# Reshaping a nanobody against a Pseudoalteromonas DUF3617 protein

The target is a protein from Pseudoalteromonas that contains a DUF3617 domain, and the sequence used here may cover just one domain of it. The binding site is a patch of beta strands and adjoining loops that mixes hydrophobic side chains with serines, glycines and glutamates. The binder is a nanobody of 126 residues.

Target sequence: MRNSVLALLFMGVPGLAMSSTNYIVTVSVKDAVSDRQFPSFVLQSLDQVNTVRSGDCKYTGLLSRQSEQVLVLHGKMSCIYEQGSSHMDMPEFSISDEGGSGSIEMGEEGTDMWKYSVDVKVQDL

Starting nanobody: DVQLVESGGGLVQAGGSLRLSCAASGFTFSDSAMYWGRQAPGKGREWVSGIGSDSRMRAYASSVKGRFTISRDNAKNTLYLQMNNLKPEDTALYYCVKSDTDELVGLFYDDDDDYWGQGTQVTVSS

This is the structural model for those sequences.
Amino acid sequence: MRNSVLALLFMGVPGLAMSSTNYIVTVSVKDAVSDRQFPSFVLQSLDQVNTVRSGDCKYTGLLSRQSEQVLVLHGKMSCIYEQGSSHMDMPEFSISDEGGSGSIEMGEEGTDMWKYSVDVKVQDL
Amino acid sequence: DVQLVESGGGLVQAGGSLRLSCAASGFTFSDSAMYWGRQAPGKGREWVSGIGSDSRMRAYASSVKGRFTISRDNAKNTLYLQMNNLKPEDTALYYCVKSDTDELVGLFYDDDDDYWGQGTQVTVSS
Repeated sequence: MRNSVLALLFMGVPGLAMSSTNYIVTVSVKDAVSDRQFPSFVLQSLDQVNTVRSGDCKYTGLLSRQSEQVLVLHGKMSCIYEQGSSHMDMPEFSISDEGGSGSIEMGEEGTDMWKYSVDVKVQDL
Repeated sequence: DVQLVESGGGLVQAGGSLRLSCAASGFTFSDSAMYWGRQAPGKGREWVSGIGSDSRMRAYASSVKGRFTISRDNAKNTLYLQMNNLKPEDTALYYCVKSDTDELVGLFYDDDDDYWGQGTQVTVSS
């Protein structure tokens, strides 16, 4: 009579596969007197802060997750001039987790106009 | 000719919901950024929300963030605004706007190059 030995195969839990995702962010801020083109920067993870410079200005960007398919870009710009300084919290963009591009143009007729443009490319490694 | 026809406005109680629609024709809808503006009685126009041509970029005025959701259906040439938790201060004539560029716009111009619809009235009673 056949004796069945039950071999307990201990199947290890598969390790959580961590995909690596780069976010390549390009920003510009234009107004009537200046056209600030910031160098592109890479965020290797969400909630990472990075700072880039254009002339007397710096831009600090952070991507956070708003929902499963939506990211938010938080931006700040500060400029230091001989005669003073300026600081601006930039308008927020809600961005697909596949990336995207767009701009916000603000101002009033007959006064200052400014344009904040953003491109986010998503690169899975 | 560019045509933008808004619908879905009406009278609603505070805390209620409405969905606005904008039927677009006379241009390639899928190539254009679109936005909603509004004008309350005795006030200037206010940008409400914008959406890029492929829906990948959206933006909201702080006064409506978390309550309003912009969307589009490029197969139907239609722009939408879902408005939840409506407040009396949301009472306005709501305009669908075609941008001449592929960008989100928060702007008031009497004579700009953007195309505006006739508007749909939203009235929120307390």

Numbering runs sequentially along each chain and follows no antibody scheme. All structures and binding effects here are computed, and none has been tested by experiment.

At the start, the nanobody's CDR2 loop lies along target residues 93 to 102, where binder Arg56 and Arg58 form backbone hydrogen bonds and Met57 rests on a largely hydrophobic patch. CDR3 meets the target from Ile104 to Met113, while framework Lys65 pairs with target Glu92. Each design is built from the best one so far, the parent, and compared with it.

## Glu103Thr

Glu103Thr has far lower predicted affinity than the parent. The original CDR3 glutamate only grazes target Ser103, yet the variant cannot be placed on the target with confidence. So light a contact does not explain the loss, and the swap is dropped.

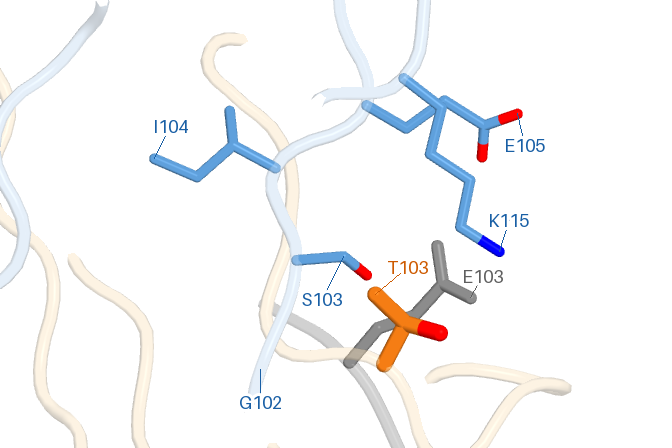
Glu103Thr laid onto the parent's pose near target Ser103 and Lys115, with the old side chain gray, the new one orange and target residues blue. Dashes in these pictures mark polar contacts in a single prediction; the text goes by what most predictions agree on, which may be fewer bonds.

## Arg58His + Val105Arg + Leu107Ile

With Arg58His + Val105Arg + Leu107Ile, the binder is predicted to hold the target more loosely. In CDR2, His58 still hydrogen bonds to target Ser94, but the backbone pairing that Arg58 made is gone, and binder Arg56 and Met57 lose some packing. In CDR3, Arg105 hardly reaches the target, and Ile107 leaves target Met106 for the region around Gly107 and Met113. A loosened CDR2 may be the cost, though no swap can be singled out. The parent stays.

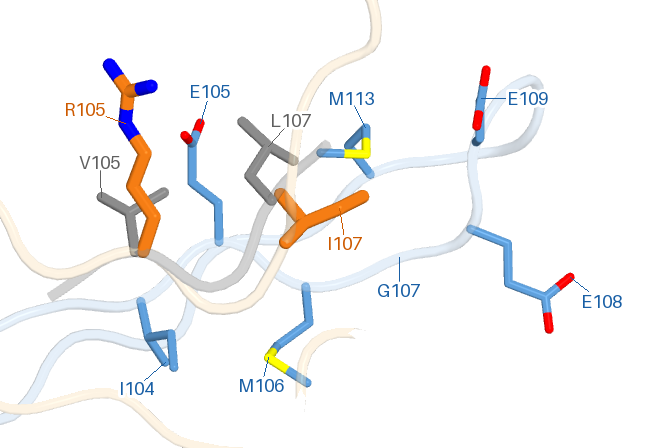
Leu107Ile and Val105Arg beside target Ile104, Glu105, Met106 and Met113.

## Arg58Thr + Leu107Ser + Tyr109Pro

Arg58Thr + Leu107Ser + Tyr109Pro has about no net effect on predicted binding. Thr58 keeps the backbone bond to target Ser94, which evidently does not need arginine. Ser107 trades packing on target Met106 for a hydrogen bond to target Glu105, and Pro109 covers the target's Glu109 and Met113 much as tyrosine did. Gains and losses may cancel, and nothing is carried forward.

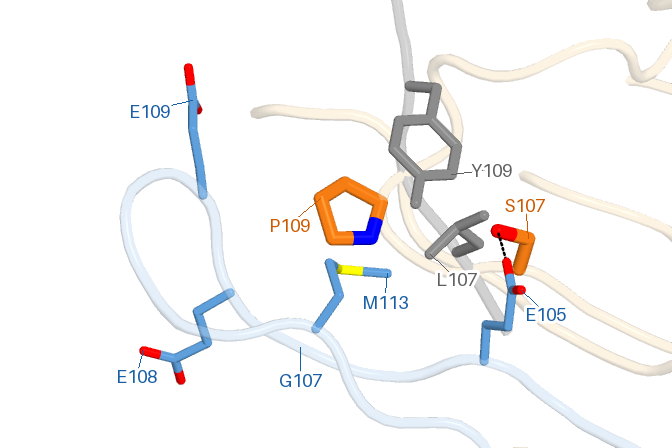
Tyr109Pro and Leu107Ser near target Glu105, Glu109 and Met113, with the old binder laid onto the new pose.

## Glu103Trp + Leu107Gly + Tyr109Asp

In the Glu103Trp + Leu107Gly + Tyr109Asp variant, the predicted interaction is greatly weakened. No reliable pose emerges. The swaps remove the side chains that covered target Met106 and Met113 and put an acid where tyrosine met target Glu109. Either change could hurt, as could the bulky tryptophan. The design is set aside.

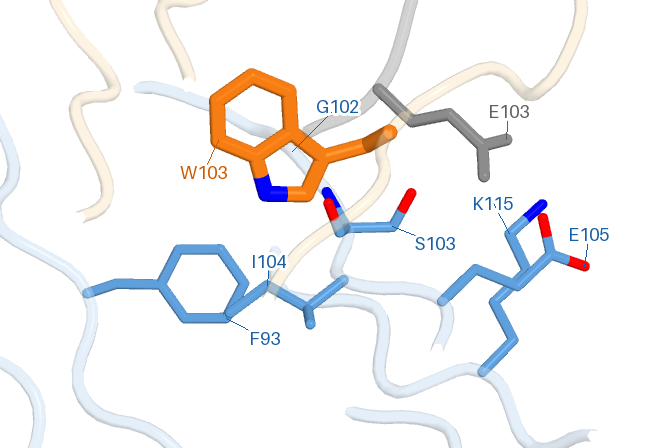
Glu103Trp laid onto the parent's pose near target Phe93, Ser103 and Lys115.

## Val105Ile

Modeling suggests that with Val105Ile the binder keeps about the same affinity. Valine only brushed target Ser103, whereas isoleucine forms a backbone hydrogen bond with it and reaches target Phe93. These contacts look useful but bring no clear benefit on their own, so the parent is unchanged.

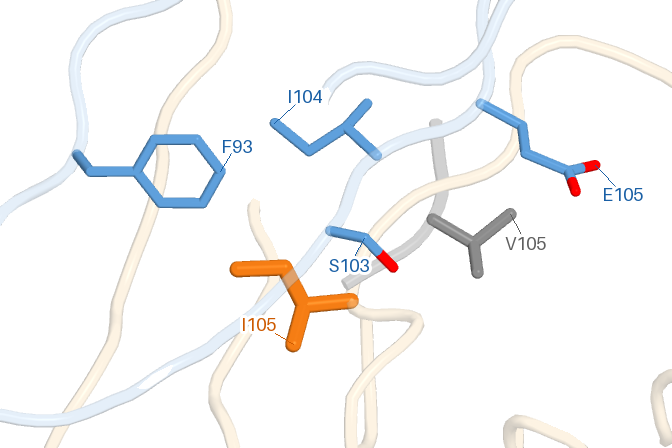
Val105Ile beside target Phe93, Ser103 and Ile104.

## Val105Ile + Leu107Ser + Phe108Tyr

Val105Ile + Leu107Ser + Phe108Tyr has higher predicted affinity than the parent. Ile105 again meets target Phe93 and Ser103, and Ser107 hydrogen bonds to target Glu105. Where Phe108 had scarcely any contact, Tyr108 pairs its backbone with target Glu105 and lies against the target's Gly107, Glu108 and Met113.

CDR3 now seems better aligned with the target strand. Since Val105Ile alone changes little, the gain probably needs one or both of the other swaps. This design becomes the parent.

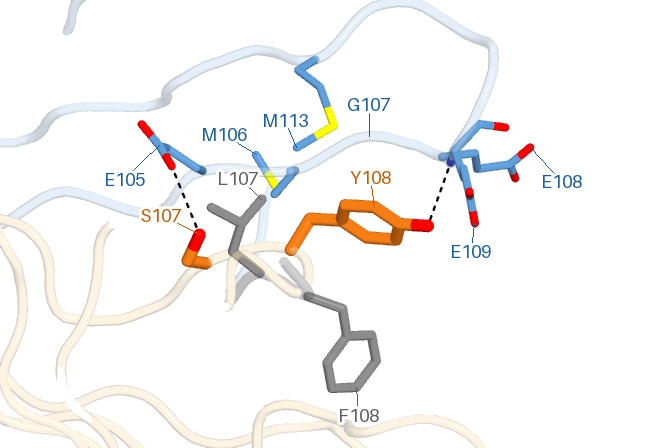
Phe108Tyr and Leu107Ser near target Glu105, Gly107 and Met113, with the old binder laid onto the new pose.

## Arg58Ile + Leu104Met + Ser107Asp

Once Arg58Ile + Leu104Met + Ser107Asp is introduced, the binder is expected to bind more loosely. Ile58 preserves the backbone bond to target Ser94, while Met104 gives up leucine's contact with target Ile104 and touches target Lys115. Asp107 replaces a hydrogen bond to target Glu105 with a negative charge beside it. Repulsion is a plausible cause, though untested in isolation. The swaps are not kept.

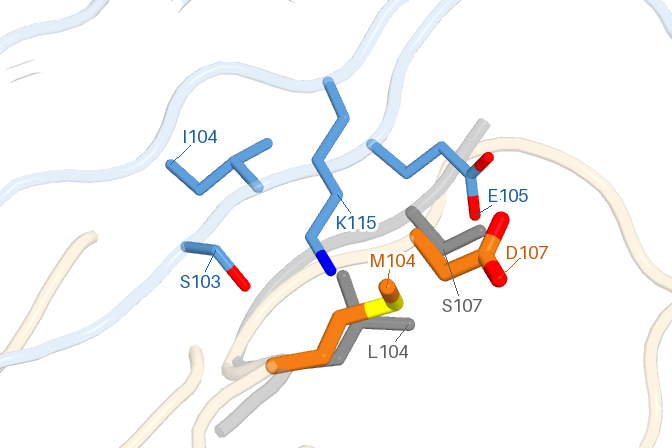
Leu104Met and Ser107Asp beside target Ile104, Glu105 and Lys115.

## Leu104Lys

Leu104Lys enhances predicted binding. Leucine rested against target Ile104 and Glu105. Lysine loses the first contact, but its long chain still lies along the glutamate and its amine adds a salt bridge. Binder Tyr109 also takes over from Ser107 in hydrogen bonding to that glutamate.

This single swap earns the credit, probably because a positive charge suits such an acidic spot. Lys104 joins the parent.

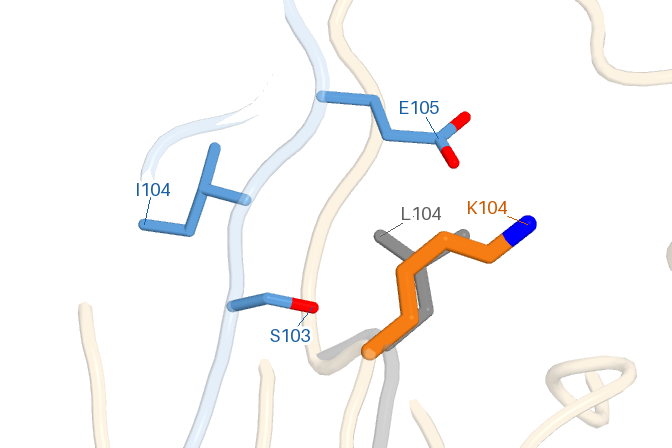
Leu104Lys beside target Ser103, Ile104 and Glu105.

## Met57Arg + Ser107Asp + Asp112Pro

With Met57Arg + Ser107Asp + Asp112Pro, the modeled interaction is much weaker. The complex has no dependable pose. Met57 sat against the target's Phe93, Ile95, Ser101 and Gly102, a surface likely to resist a charged arginine. Asp107 again risks repelling target Glu105, and proline could distort CDR3 even though binder Asp112 had no stable contact. Their effects cannot be separated, and the parent stands.

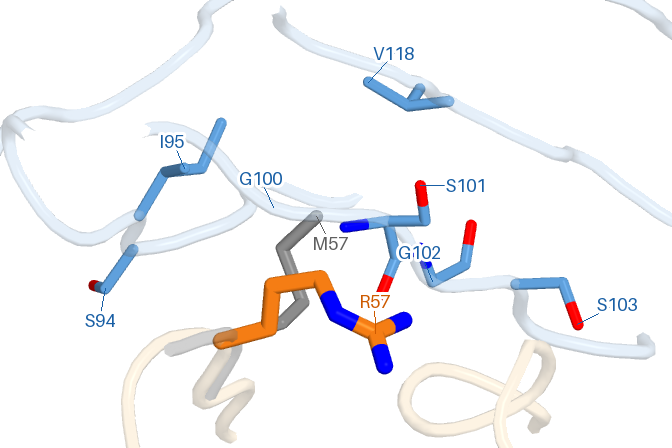
Met57Arg laid onto the parent's pose near target Ile95, Gly102 and Val118.

## Arg58Thr + Asp102Ser + Glu103Thr

Modeling suggests that the binder gains affinity with Arg58Thr + Asp102Ser + Glu103Thr. Thr58 holds the backbone bond to target Ser94, and binder position 102 makes no lasting contact before or after. Thr103 keeps the backbone bond to target Ser103 that glutamate makes in this parent and adds packing on target Ser101. Binder Met57 also regains target Gly100.

Glu103Thr alone was very damaging in the starting nanobody, so its effect appears to depend on the surrounding residues. All three swaps are carried forward.

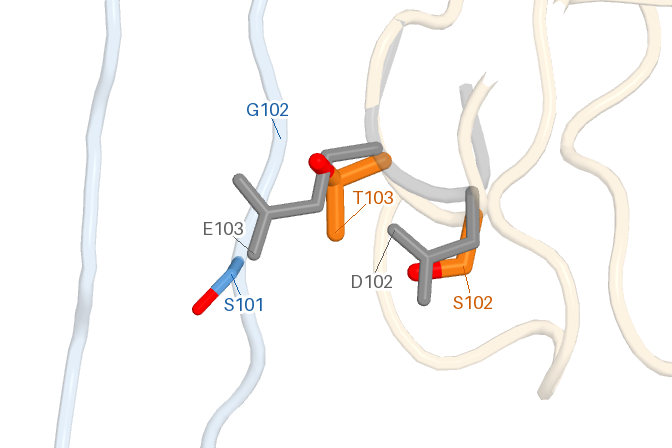
Glu103Thr and Asp102Ser near target Ser101 and Gly102.

## Gly106Thr + Tyr109Asn + Asp111Asn

Predicted affinity for Gly106Thr + Tyr109Asn + Asp111Asn is far below the parent's. Thr106 presses against target Ile104 and Glu105, but the backbone bonds from binder positions 106 and 108 to that glutamate both disappear. Asn109 loses all of tyrosine's steady contacts, and framework Trp47 leaves target Ile104.

A side chain at 106 may crowd the strands apart, while the smaller residue at 109 leaves target Met113 to binder Tyr108. Any relief from removing the charge of binder Asp111 near target Glu105 is outweighed. The parent is retained.

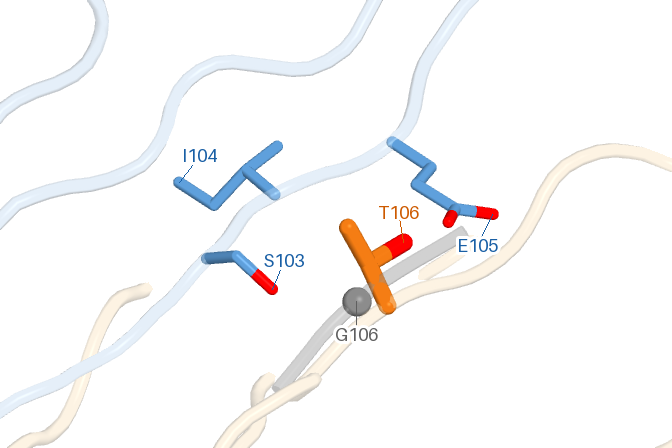
Gly106Thr beside target Ser103, Ile104 and Glu105.

## Thr58Asp + Thr103Val + Asp110Ser

After Thr58Asp + Thr103Val + Asp110Ser, the binder is predicted to bind less tightly. Asp58 keeps the backbone bond to target Ser94, Val103 meets target Ser101 and Ser103 as threonine did, and Ser110 still only skims target Glu109. The contacts do not account for the decline, and the swaps are discarded.

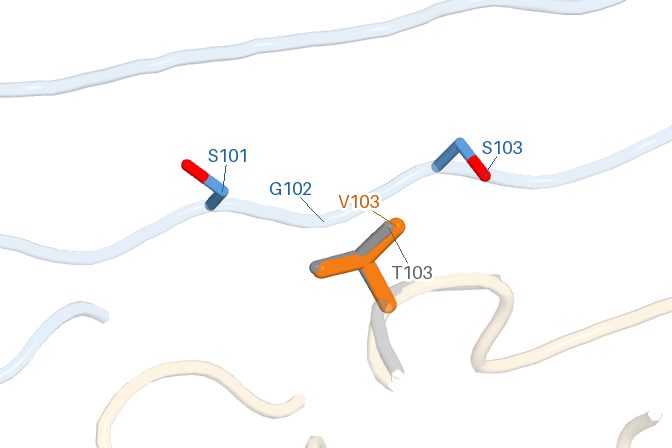
Thr103Val beside target Ser101, Gly102 and Ser103.

## Arg56Leu + Ser107Gly + Tyr108Ile

Arg56Leu + Ser107Gly + Tyr108Ile impairs computed binding. Leu56 still touches target Ser96 but loses arginine's backbone bond to it and the salt bridge to target Glu98. Binder Met57 slips off target Ile95 and Gly100.

In CDR3, the new glycine gains a backbone bond to target Glu105, while Ile108 loses tyrosine's and shifts from target Ile104 and Met106 toward Met113. Both loops give up anchors, so either could be responsible. The parent stays.

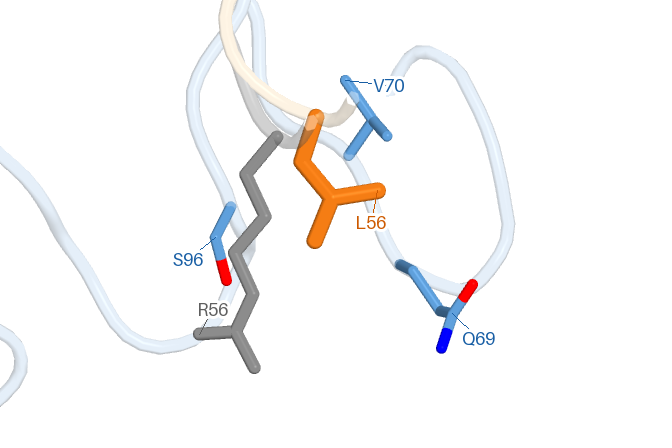
Arg56Leu near target Gln69, Val70 and Ser96, with the old binder laid onto the new pose.

## Thr58Trp + Thr103Asp + Tyr109Trp

In the Thr58Trp + Thr103Asp + Tyr109Trp variant, the predicted interaction is strengthened. Trp58 keeps the backbone bond to target Ser94 and adds packing on the target's Val70, Ser94 and Ile95. Asp103 stays paired with target Ser103 and now hydrogen bonds to target Ser101. Trp109 extends tyrosine's footprint onto target Met106 and Gly107 and hydrogen bonds to the backbone of that methionine.

The large rings plausibly bury more surface at both ends of the site, although no swap is isolated. This becomes the parent.

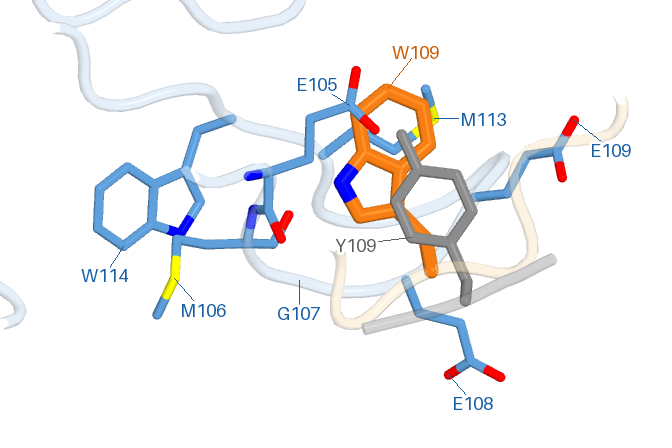
Tyr109Trp beside target Glu105, Met106, Gly107, Glu109 and Met113.

## Asp110Gly

Modeling suggests that the binder retains its affinity with Asp110Gly. The aspartate was at the very fringe of target Glu109, and glycine makes no stable contact. This CDR3 side chain seems to contribute little, and the parent keeps Asp110.

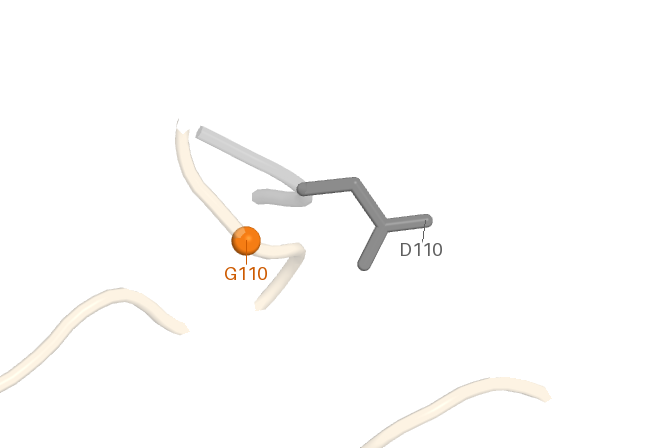
Asp110Gly, with no target residue close enough to be drawn.

## Trp58Thr + Ile105Leu + Trp109Pro

Trp58Thr + Ile105Leu + Trp109Pro has lower predicted affinity than the parent. Thr58 retains only the backbone bond to target Ser94, and Leu105 keeps target Phe93 and Ser103 but loses Ile104. Pro109, which reached the target in an earlier setting, now makes no steady contact, and binder Tyr108 loses its backbone bond to target Glu105. The result fits a useful role for the tryptophans without separating them from the swap at 105. The parent is kept.

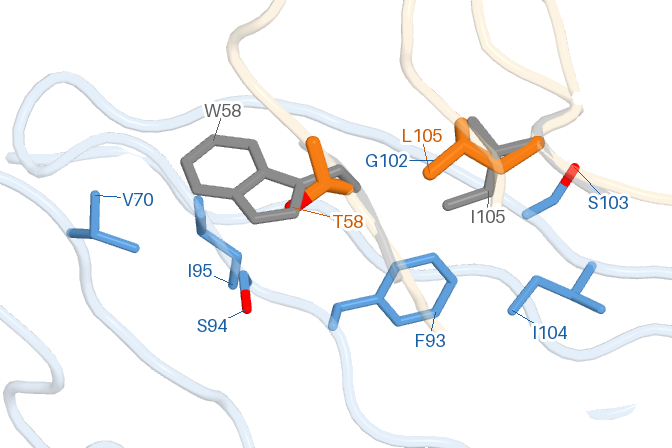
Trp58Thr and Ile105Leu near target Val70, Phe93, Ser94, Ile95 and Ile104.

## The best design

The best design carries Arg58Trp + Asp102Ser + Glu103Asp + Leu104Lys + Val105Ile + Leu107Ser + Phe108Tyr + Tyr109Trp relative to the start. It is predicted to bind far better than the starting nanobody, and its interface is modeled with confidence.

Final nanobody: DVQLVESGGGLVQAGGSLRLSCAASGFTFSDSAMYWGRQAPGKGREWVSGIGSDSRMWAYASSVKGRFTISRDNAKNTLYLQMNNLKPEDTALYYCVKSDTSDKIGSYWDDDDDYWGQGTQVTVSS

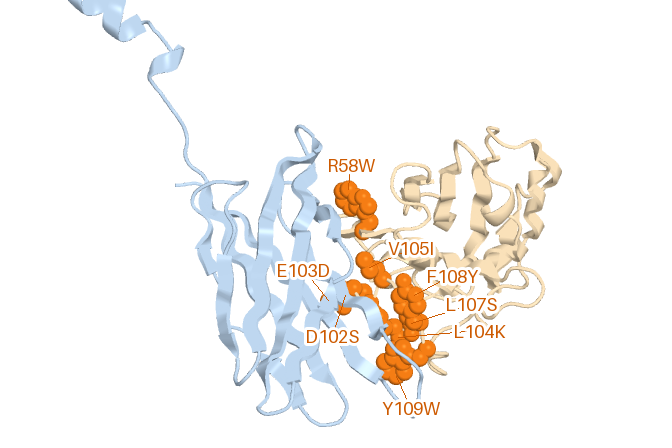
The whole final complex, with the target pale blue, the binder pale orange and side chains that differ from the start as orange spheres.

## What this target wants from a binder

The predictions favor a binder that pairs its backbone with the target in two places: CDR2 with target Ser94 and Ser96, and CDR3 with target Ser103 and Glu105.

In CDR2, they favor keeping Arg56 beside target Ser96 and hydrophobic Met57 on target Phe93 and Ile95. Binder position 58 makes its backbone bond with many side chains, but tryptophan also reaches target Val70. In the framework, Trp47 covers target Ile104 and Lys65 pairs with target Glu92.

In CDR3, the clearest single preference is Lys104 opposite target Glu105. The favored combination surrounds it with Asp103 to hydrogen bond to target Ser101, Ile105 against target Phe93, glycine at 106 and a small, neutral Ser107. Aromatic Tyr108 and Trp109 then cover the target from Ile104 to Met113. Binder position 110 appears to matter little.

The predictions argue against a charge at binder position 57, a side chain at 106, an acid at 107 and a small polar residue at 109, though each was tried only alongside other swaps. Position 103 calls for care, since the same threonine appears in both a large predicted loss and a predicted gain.